The target is the Fe-S cluster assembly iron-binding protein IscA, from the Terrabacteria group: MIEVTPDAKELFQSVEHPEGTVLRLDPVLDQETGQTQVGIAAGEPKADDQVIEHAGESLLHIAAPVSEALDGATINVVDTPEGPAIGIAPPETGPSENGPGGQG

The starting design is an 89-residue minibinder: NYLRKMSFNEVMREFARMMLKVLKRYERDELSEKQVLYEMRRIRREFLKDARPEFNHYIGANFNFVLFFFKLLRRKKRRLRKRKGKGGN

Predicted starting complex, target first:
Amino acid sequence: MIEVTPDAKELFQSVEHPEGTVLRLDPVLDQETGQTQVGIAAGEPKADDQVIEHAGESLLHIAAPVSEALDGATINVVDTPEGPAIGIAPPETGPSENGPGGQG
Amino acid sequence: NYLRKMSFNEVMREFARMMLKVLKRYERDELSEKQVLYEMRRIRREFLKDARPEFNHYIGANFNFVLFFFKLLRRKKRRLRKRKGKGGN
Repeated sequence: MIEVTPDAKELFQSVEHPEGTVLRLDPVLDQETGQTQVGIAAGEPKADDQVIEHAGESLLHIAAPVSEALDGATINVVDTPEGPAIGIAPPETGPSENGPGGQG
Repeated sequence: NYLRKMSFNEVMREFARMMLKVLKRYERDELSEKQVLYEMRRIRREFLKDARPEFNHYIGANFNFVLFFFKLLRRKKRRLRKRKGKGGN
């Protein structure tokens, strides 16, 4: 399963999408590199999606292959001098539970 | 090549910084949609080439997040243009 930080949930909460669709992380083929990547778009919910909720409302669906391939990864906010951005980080970047999430 | 020496967090922070700068220039009407896409793809190519190859999957994923937010910003600008008095094309 993929984790999503509270700050990242707030950013997804503000995103508009067509009625009857959900925001969804899905595998996509990157034609420039030939690699399968993670993408985000509005789409149809699937029964085996990992569902990310905030205050009882669905914010984000994660396709099962993505949730399994990136198990333990964290969707977070990357803070930069230009402002915040959404990022995803691997679980192998160091201890991340109740300790500091440093590396480098 | 400075990217080769950077840790994962340093690479992702620098990638996000450069991408946000491109989106801010678009928001300020300094870049067209075509120029934004060109700059974003150029930055991704540089990072995929020069950062540690084990980061490539996450660079690609984070690029797709930025691309998604660019599309949202583009939609917002198109709606604001309609509201400000000129009909859309």

The site consists largely of strands and loops. Binder helix 1 lies along target residues 78 to 85, helix 2 pairs arginines with target Asp30 and Glu32, and helix 3 covers a hydrophobic patch around target Ile40, Ile86 and Ile88.

Every structure and binding outcome here is computed, not measured. Each round modifies the parent, the best design so far, and its substitutions are kept only if predicted binding improves.

## Round 1: Asn9Lys

Binder Asn9, in helix 1, has no stable target contact. With Asn9Lys, predicted binding goes up, and the substitution is kept. The lysine only grazes target Glu92, while binder Asn64 gains packing against target Val38. Attraction to this acidic target may contribute.

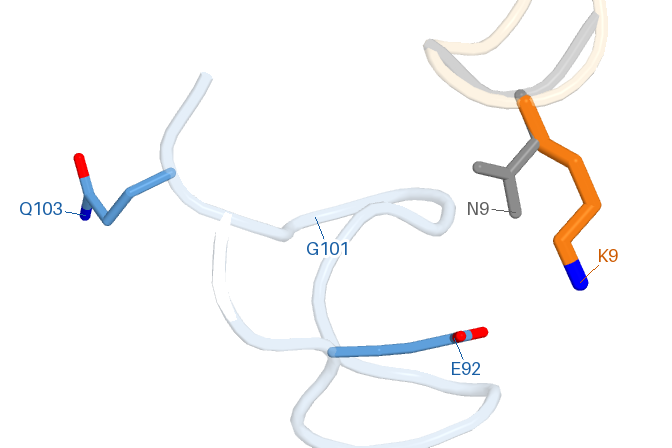
Asn9Lys is shown with target Glu92, Gly101 and Gln103 (old side chain gray, new one orange, target residues blue). Here and below, any dashes link polar atoms that lie close in one sampled model; the text counts only contacts that most of the models share.

## Round 2: Leu20Lys/Phe68Leu/Phe69Tyr

In helix 1, Leu20 rests against target Glu82, Gly83 and Ala85. In helix 3, Phe68 covers target Val15, Leu23, Ile40 and Ala41, and Phe69 meets target Val15 and Ile86. The predicted effect on binding is strongly unfavorable. No reliable pose emerges, perhaps because three hydrophobic contacts change together.

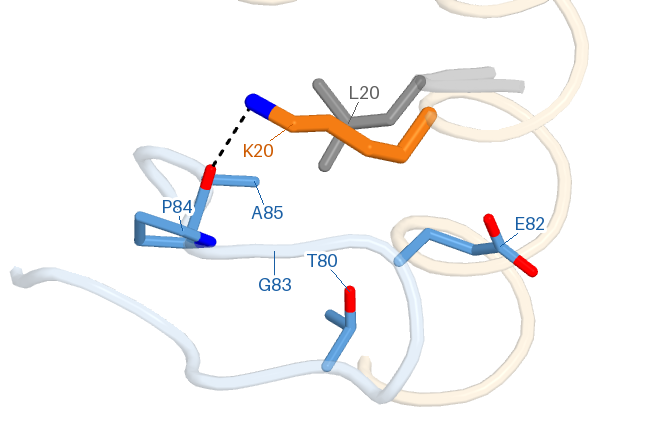
Leu20Lys is shown with target Glu82, Gly83 and Ala85.

## Round 3: Ala16Leu/Asn62Tyr/Arg75Asn

Ala16, in helix 1, touches target Val78. In helix 3, Asn62 lies against target Gly87 and hydrogen-bonds to the target's Ile88 backbone, while Arg75 has no lasting contact. Predicted affinity rises, making this the new parent.

Leu16 now also reaches target Ala85, and Tyr62 adds packing on target Ile88 while retaining the hydrogen bond. The added burial plausibly outweighs packing lost by binder Phe8, Arg17 and Leu20, though this round cannot apportion credit.

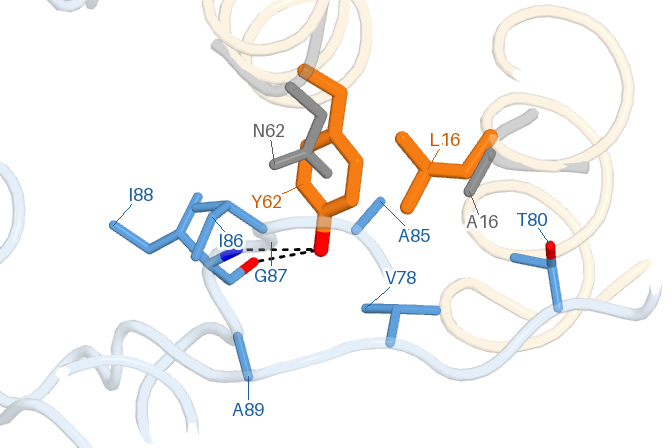
Asn62Tyr and Ala16Leu appear with target Val78, Ala85, Gly87 and Ile88.

## Round 4: Arg17Tyr/Gly60Gln/Phe69Met

Arg17, in helix 1, leans on target Pro81 and Glu82. In helix 3, Gly60 brushes target Gln37 and Val38, and Phe69 meets target Val15 and Ile86. These substitutions are expected to weaken binding greatly. The binder's placement becomes uncertain, so contacts cannot identify the cause.

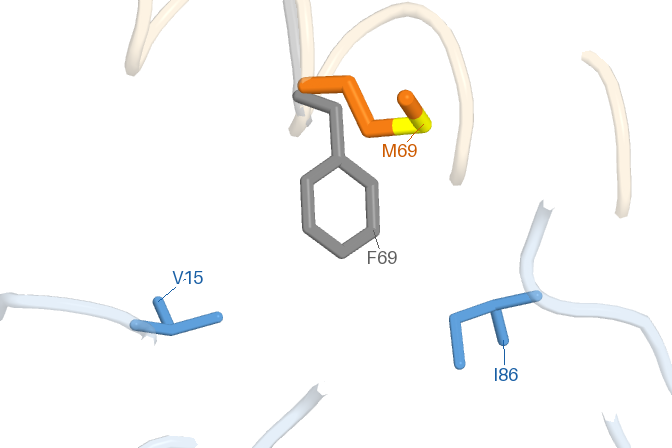
Phe69Met is laid onto the parent's pose beside target Val15 and Ile86.

## Round 5: Arg52Ser/Phe55Glu/Gly60Asn

Binder loop residue Arg52 skims target Pro100. In helix 3, Phe55 has no regular target partner, and Gly60 brushes target Gln37 and Val38. Predicted binding goes down sharply. There is no dependable pose, and such light original contacts do not explain the loss.

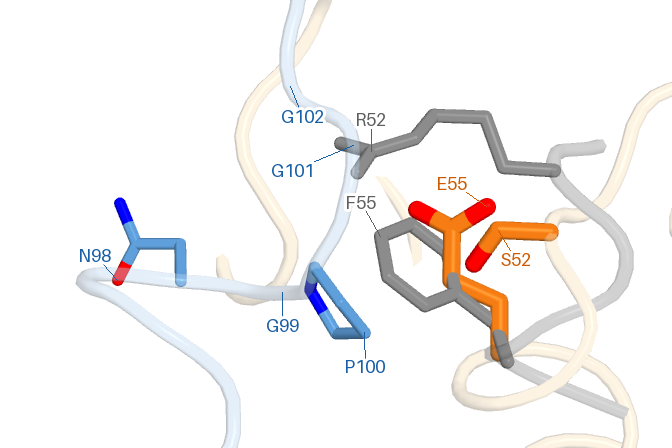
Arg52Ser and Phe55Glu are laid onto the parent's pose near target residues Asn98 to Gly102.

## Round 6: Phe55Tyr/Ala61Thr/Phe69Leu

Along helix 3, Phe55 lacks a stable contact, Ala61 grazes target Val38, and Phe69 meets target Val15 and Ile86. The computed effect on binding is highly unfavorable. The complex is poorly defined. Losing the Phe69 ring, as in rounds 2 and 4, is one possible cause.

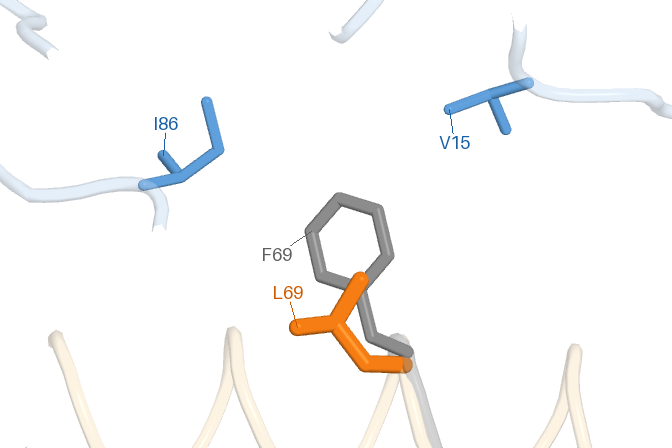
Phe69Leu is superimposed on the parent's pose with target Val15 and Ile86.

## Round 7: Asn64Leu/Phe65Met/Phe68Ile

In helix 3, Asn64 hydrogen-bonds to the target's Val38 backbone and touches its Gly39. Phe65 sits among target Val38, Ile40, Ile86, Gly87 and Ile88, and Phe68 covers the adjoining patch. Predicted affinity falls steeply. No trustworthy pose remains. Leucine's side chain cannot hydrogen-bond, and removing two rings probably leaves the patch underfilled.

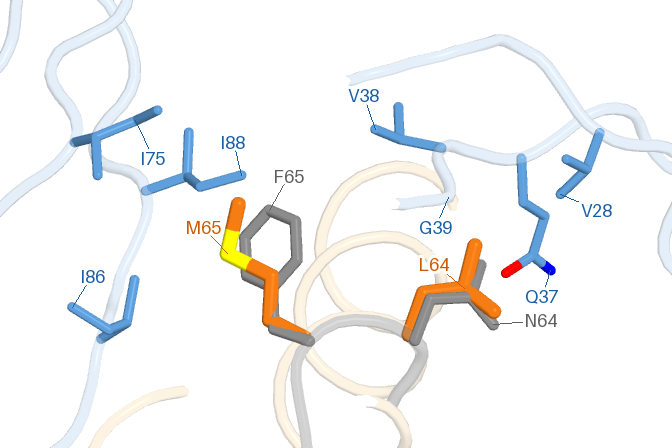
Phe65Met and Asn64Leu appear with target Val38, Gly39, Ile86 and Ile88.

## Round 8: Arg13Lys/Leu20Tyr/Lys24Tyr

In helix 1, Arg13 contacts target Val78, Thr80 and Pro81 and hydrogen-bonds to the target's Asp79 backbone. Leu20 touches target Glu82 and Gly83, and Lys24 holds that glutamate through a salt bridge and a backbone hydrogen bond. The substitutions are predicted to weaken binding severely. The pose is unresolved, but tyrosine cannot preserve the salt bridge, and two rings may crowd the target loop.

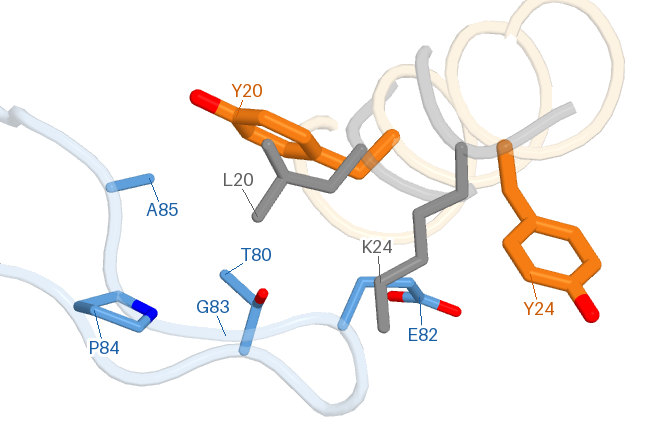
Leu20Tyr and Lys24Tyr are shown with target Glu82, Gly83 and Pro84.

## Round 9: Lys5Tyr/Leu16Met/Phe65Tyr

Binder loop residue Lys5 has no persistent contact, Leu16 touches target Val78 and Ala85, and Phe65 sits among target Ile40, Ile86 and Ile88. Modelled binding goes down markedly. No clear pose is found. Burying a hydroxyl among isoleucines could be costly.

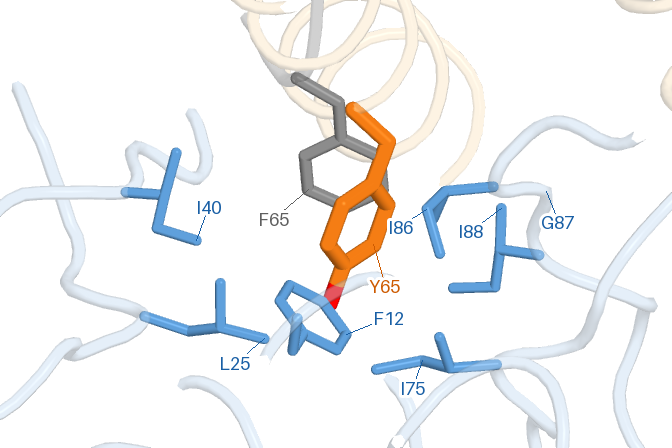
Phe65Tyr appears with target Ile40, Ile86 and Ile88.

## Round 10: Leu16Phe/Lys21His/Gly60Ile

In helix 1, Leu16 touches target Val78 and Ala85, and Lys21 rests on target Glu82. Binder Gly60 brushes target Gln37 and Val38. The predicted effect on binding is very unfavorable, and the pose is uncertain. All three replacements of Gly60 accompany large losses, suggesting limited room, although none is tested alone.

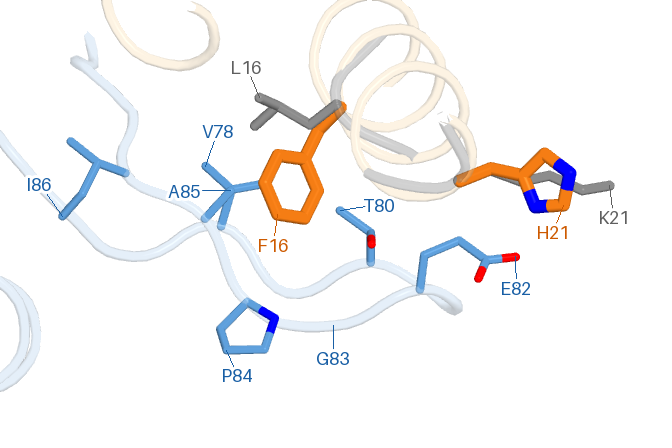
Leu16Phe and Lys21His are laid onto the parent's pose with target Val78, Glu82 and Ala85.

## Round 11: Phe8Val/Phe68Asp/Arg79Trp

Phe8, in helix 1, lies against target Pro90. In helix 3, Phe68 covers the patch around target Leu23, and Arg79 forms a salt bridge with target Glu16. Computed affinity is far lower. The binder cannot be placed reliably. Likely penalties include a charge on the hydrophobic patch and a lost salt bridge.

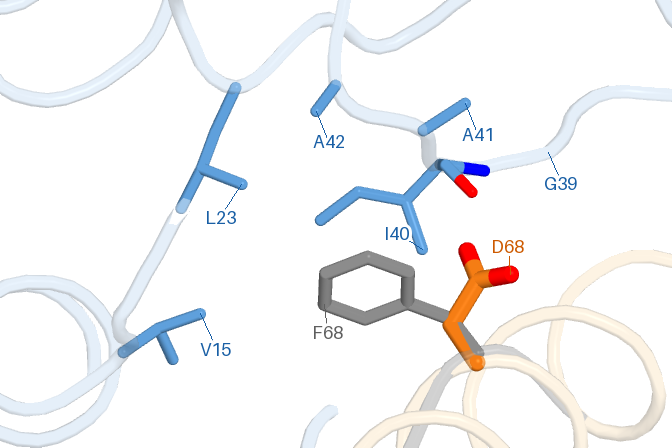
Phe68Asp is superimposed on the parent's pose with target Val15, Leu23, Ile40 and Ala41.

## Round 12: Phe8Gly/Phe69Tyr/Arg79His

Binder Phe8 contacts target Pro90, Phe69 meets target Val15 and Ile86, and Arg79 pairs with target Glu16. The substitutions are expected to weaken binding greatly. None of the new residues keeps a stable target contact, so each may contribute.

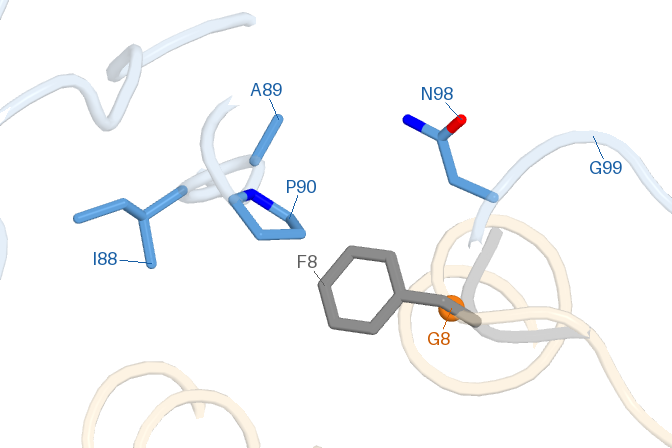
Phe8Gly is shown with target Ile88, Ala89 and Pro90.

## Round 13: Lys9Asn

In the current parent, Lys9 has no lasting target contact. With Lys9Asn, predicted binding stays about level, and the parent is retained. Asparagine is likewise unengaged, though binder Phe65 loses contact with target Ile40. The lysine's earlier advantage seems to depend on the surrounding sequence.

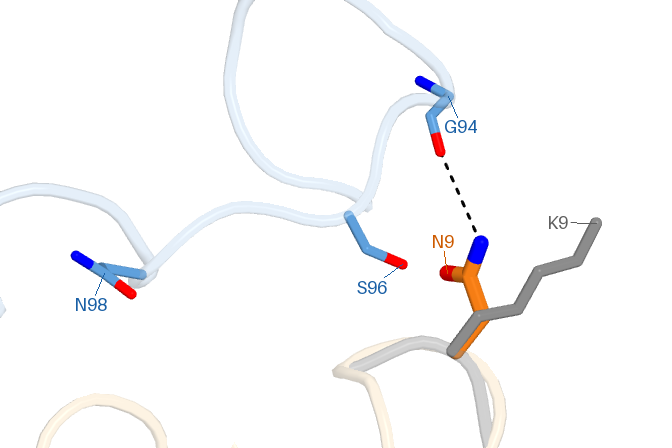
Lys9Asn appears with target Gly94, Ser96 and Asn98.

## Round 14: Arg4Tyr/Arg13Gly/Arg44Leu

Binder loop residue Arg4 has no regular target partner. Arg13 hydrogen-bonds to the target's Asp79 backbone, and Arg44, in helix 2, forms salt bridges with target Asp30 and Glu32. The modelled effect on binding is strongly unfavorable. No dependable pose results, plausibly because polar anchors vanish and glycine destabilizes helix 1.

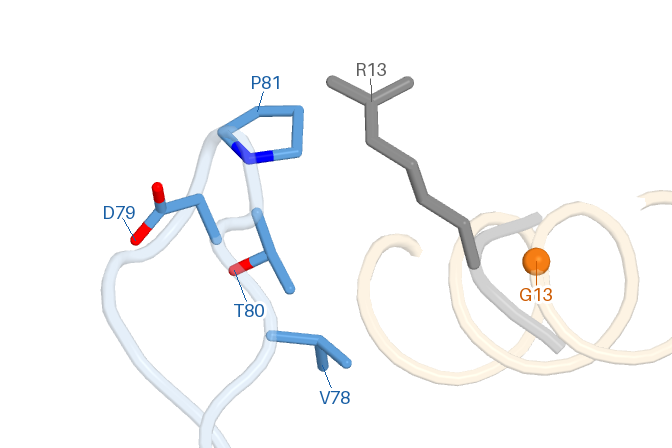
Arg13Gly is shown with target Val78, Asp79, Thr80 and Pro81.

## Round 15: Lys9Asn/Ala61Ile/Leu80Glu

Binder Ala61 grazes target Val38, while Lys9 and helix 3 residue Leu80 lack stable contacts. Predicted affinity is up, and all three substitutions pass into the new parent. Ile61 packs against target Val38 and Leu70, as binder Phe65 releases that valine. Better hydrophobic filling is a likely reason, since Lys9Asn alone changes little, but a contribution from Leu80Glu cannot be excluded.

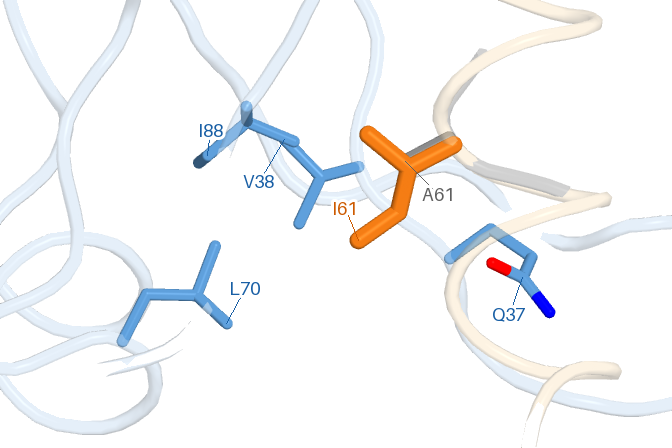
Ala61Ile appears with target Gln37, Val38, Leu70 and Ile88.

## Round 16: Ile61Leu

Binder Ile61 spans target Val38 and Leu70. Ile61Leu is predicted to weaken binding severely. Leucine keeps target Val38 but trades target Leu70 for Ile88, and binder Phe65 loses target Gly87. The two side chains are isomers, so shape appears to matter more than size here.

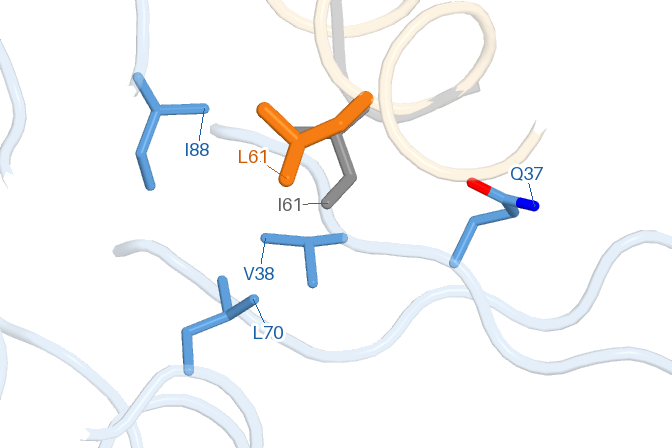
Ile61Leu is shown with target Gln37, Val38, Leu70 and Ile88.

## Round 17: Leu16Ala

Binder Leu16 rests on target Val78 and Ala85. With Leu16Ala, computed binding goes down sharply. Alanine only skims target Thr80 and Ala85. In helix 3, Tyr62 shifts its packing and hydrogen bond from target Ile88 to Ile86, Ile61 gains target Ile88, and Phe65 loses target Gly87. This reversal suggests that Leu16 helps seat both helices.

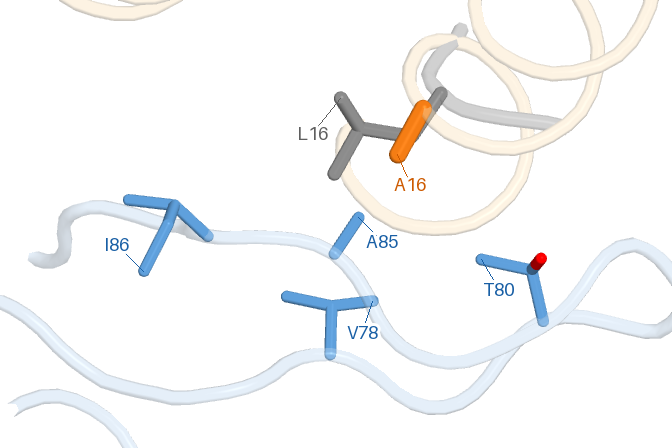
Leu16Ala appears with target Val78, Thr80, Ala85 and Ile86.

## Round 18: Phe65Gln

Binder Phe65 lies against target Ile40, Ile86, Gly87 and Ile88. The predicted effect of Phe65Gln on binding is highly unfavorable. This substitution alone leaves no reliable pose, probably because a polar amide cannot replace an aromatic ring among nonpolar side chains.

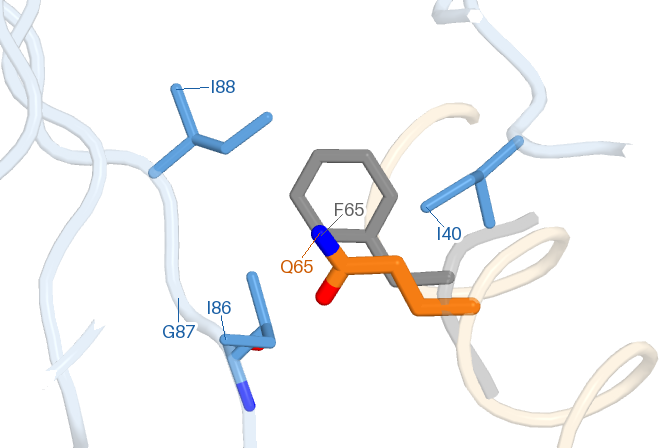
Phe65Gln is shown with target Ile40, Ile86, Gly87 and Ile88.

## The resulting design

The best design is the variant from round 15: NYLRKMSFNEVMREFLRMMLKVLKRYERDELSEKQVLYEMRRIRREFLKDARPEFNHYIGIYFNFVLFFFKLLRNKKRRERKRKGKGGN

It differs from the start by Ala16Leu/Ala61Ile/Asn62Tyr/Arg75Asn/Leu80Glu, with position 9 restored to asparagine. Its predicted binding is far stronger than the start's, and its interface is modelled with confidence.

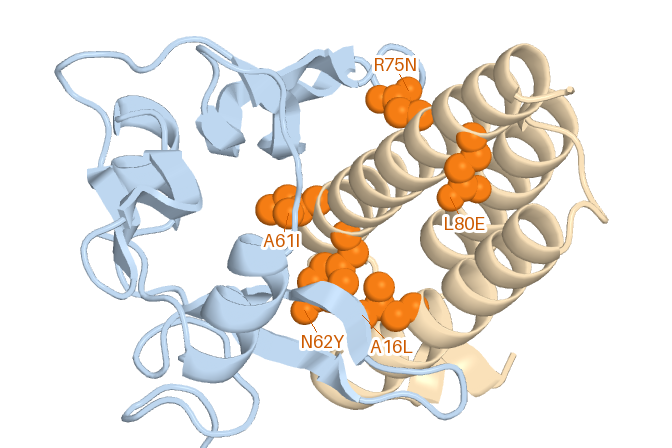
The final complex shows the target in pale blue and the binder in pale orange, with side chains that differ from the start as orange spheres.

Against this target, the predictions favor closely fitted hydrophobic side chains. Single substitutions give the clearest support for binder Leu16 on target Val78 and Ala85, binder Ile61 on target Val38 and Leu70, and binder Phe65 among target Ile40, Ile86 and Ile88. Combined substitutions give weaker support for tyrosine at binder position 62, phenylalanine at 8, 68 and 69, leucine at 20 and glycine at 60.

Around this core, the favored design keeps Asn64 hydrogen-bonded to the target backbone and Arg13 lying along target residues 78 to 80. Its basic side chains meet the target's acids: Lys24 pairs with target Glu82, Arg44 with target Asp30 and Glu32, Arg45 with target Glu32, and Arg79 with target Glu16.

The predictions disfavor alanine at binder position 16, leucine at 61 and glutamine at 65. Less directly, they argue against shrinking the core phenylalanines, making them more polar, or removing the surrounding salt bridges.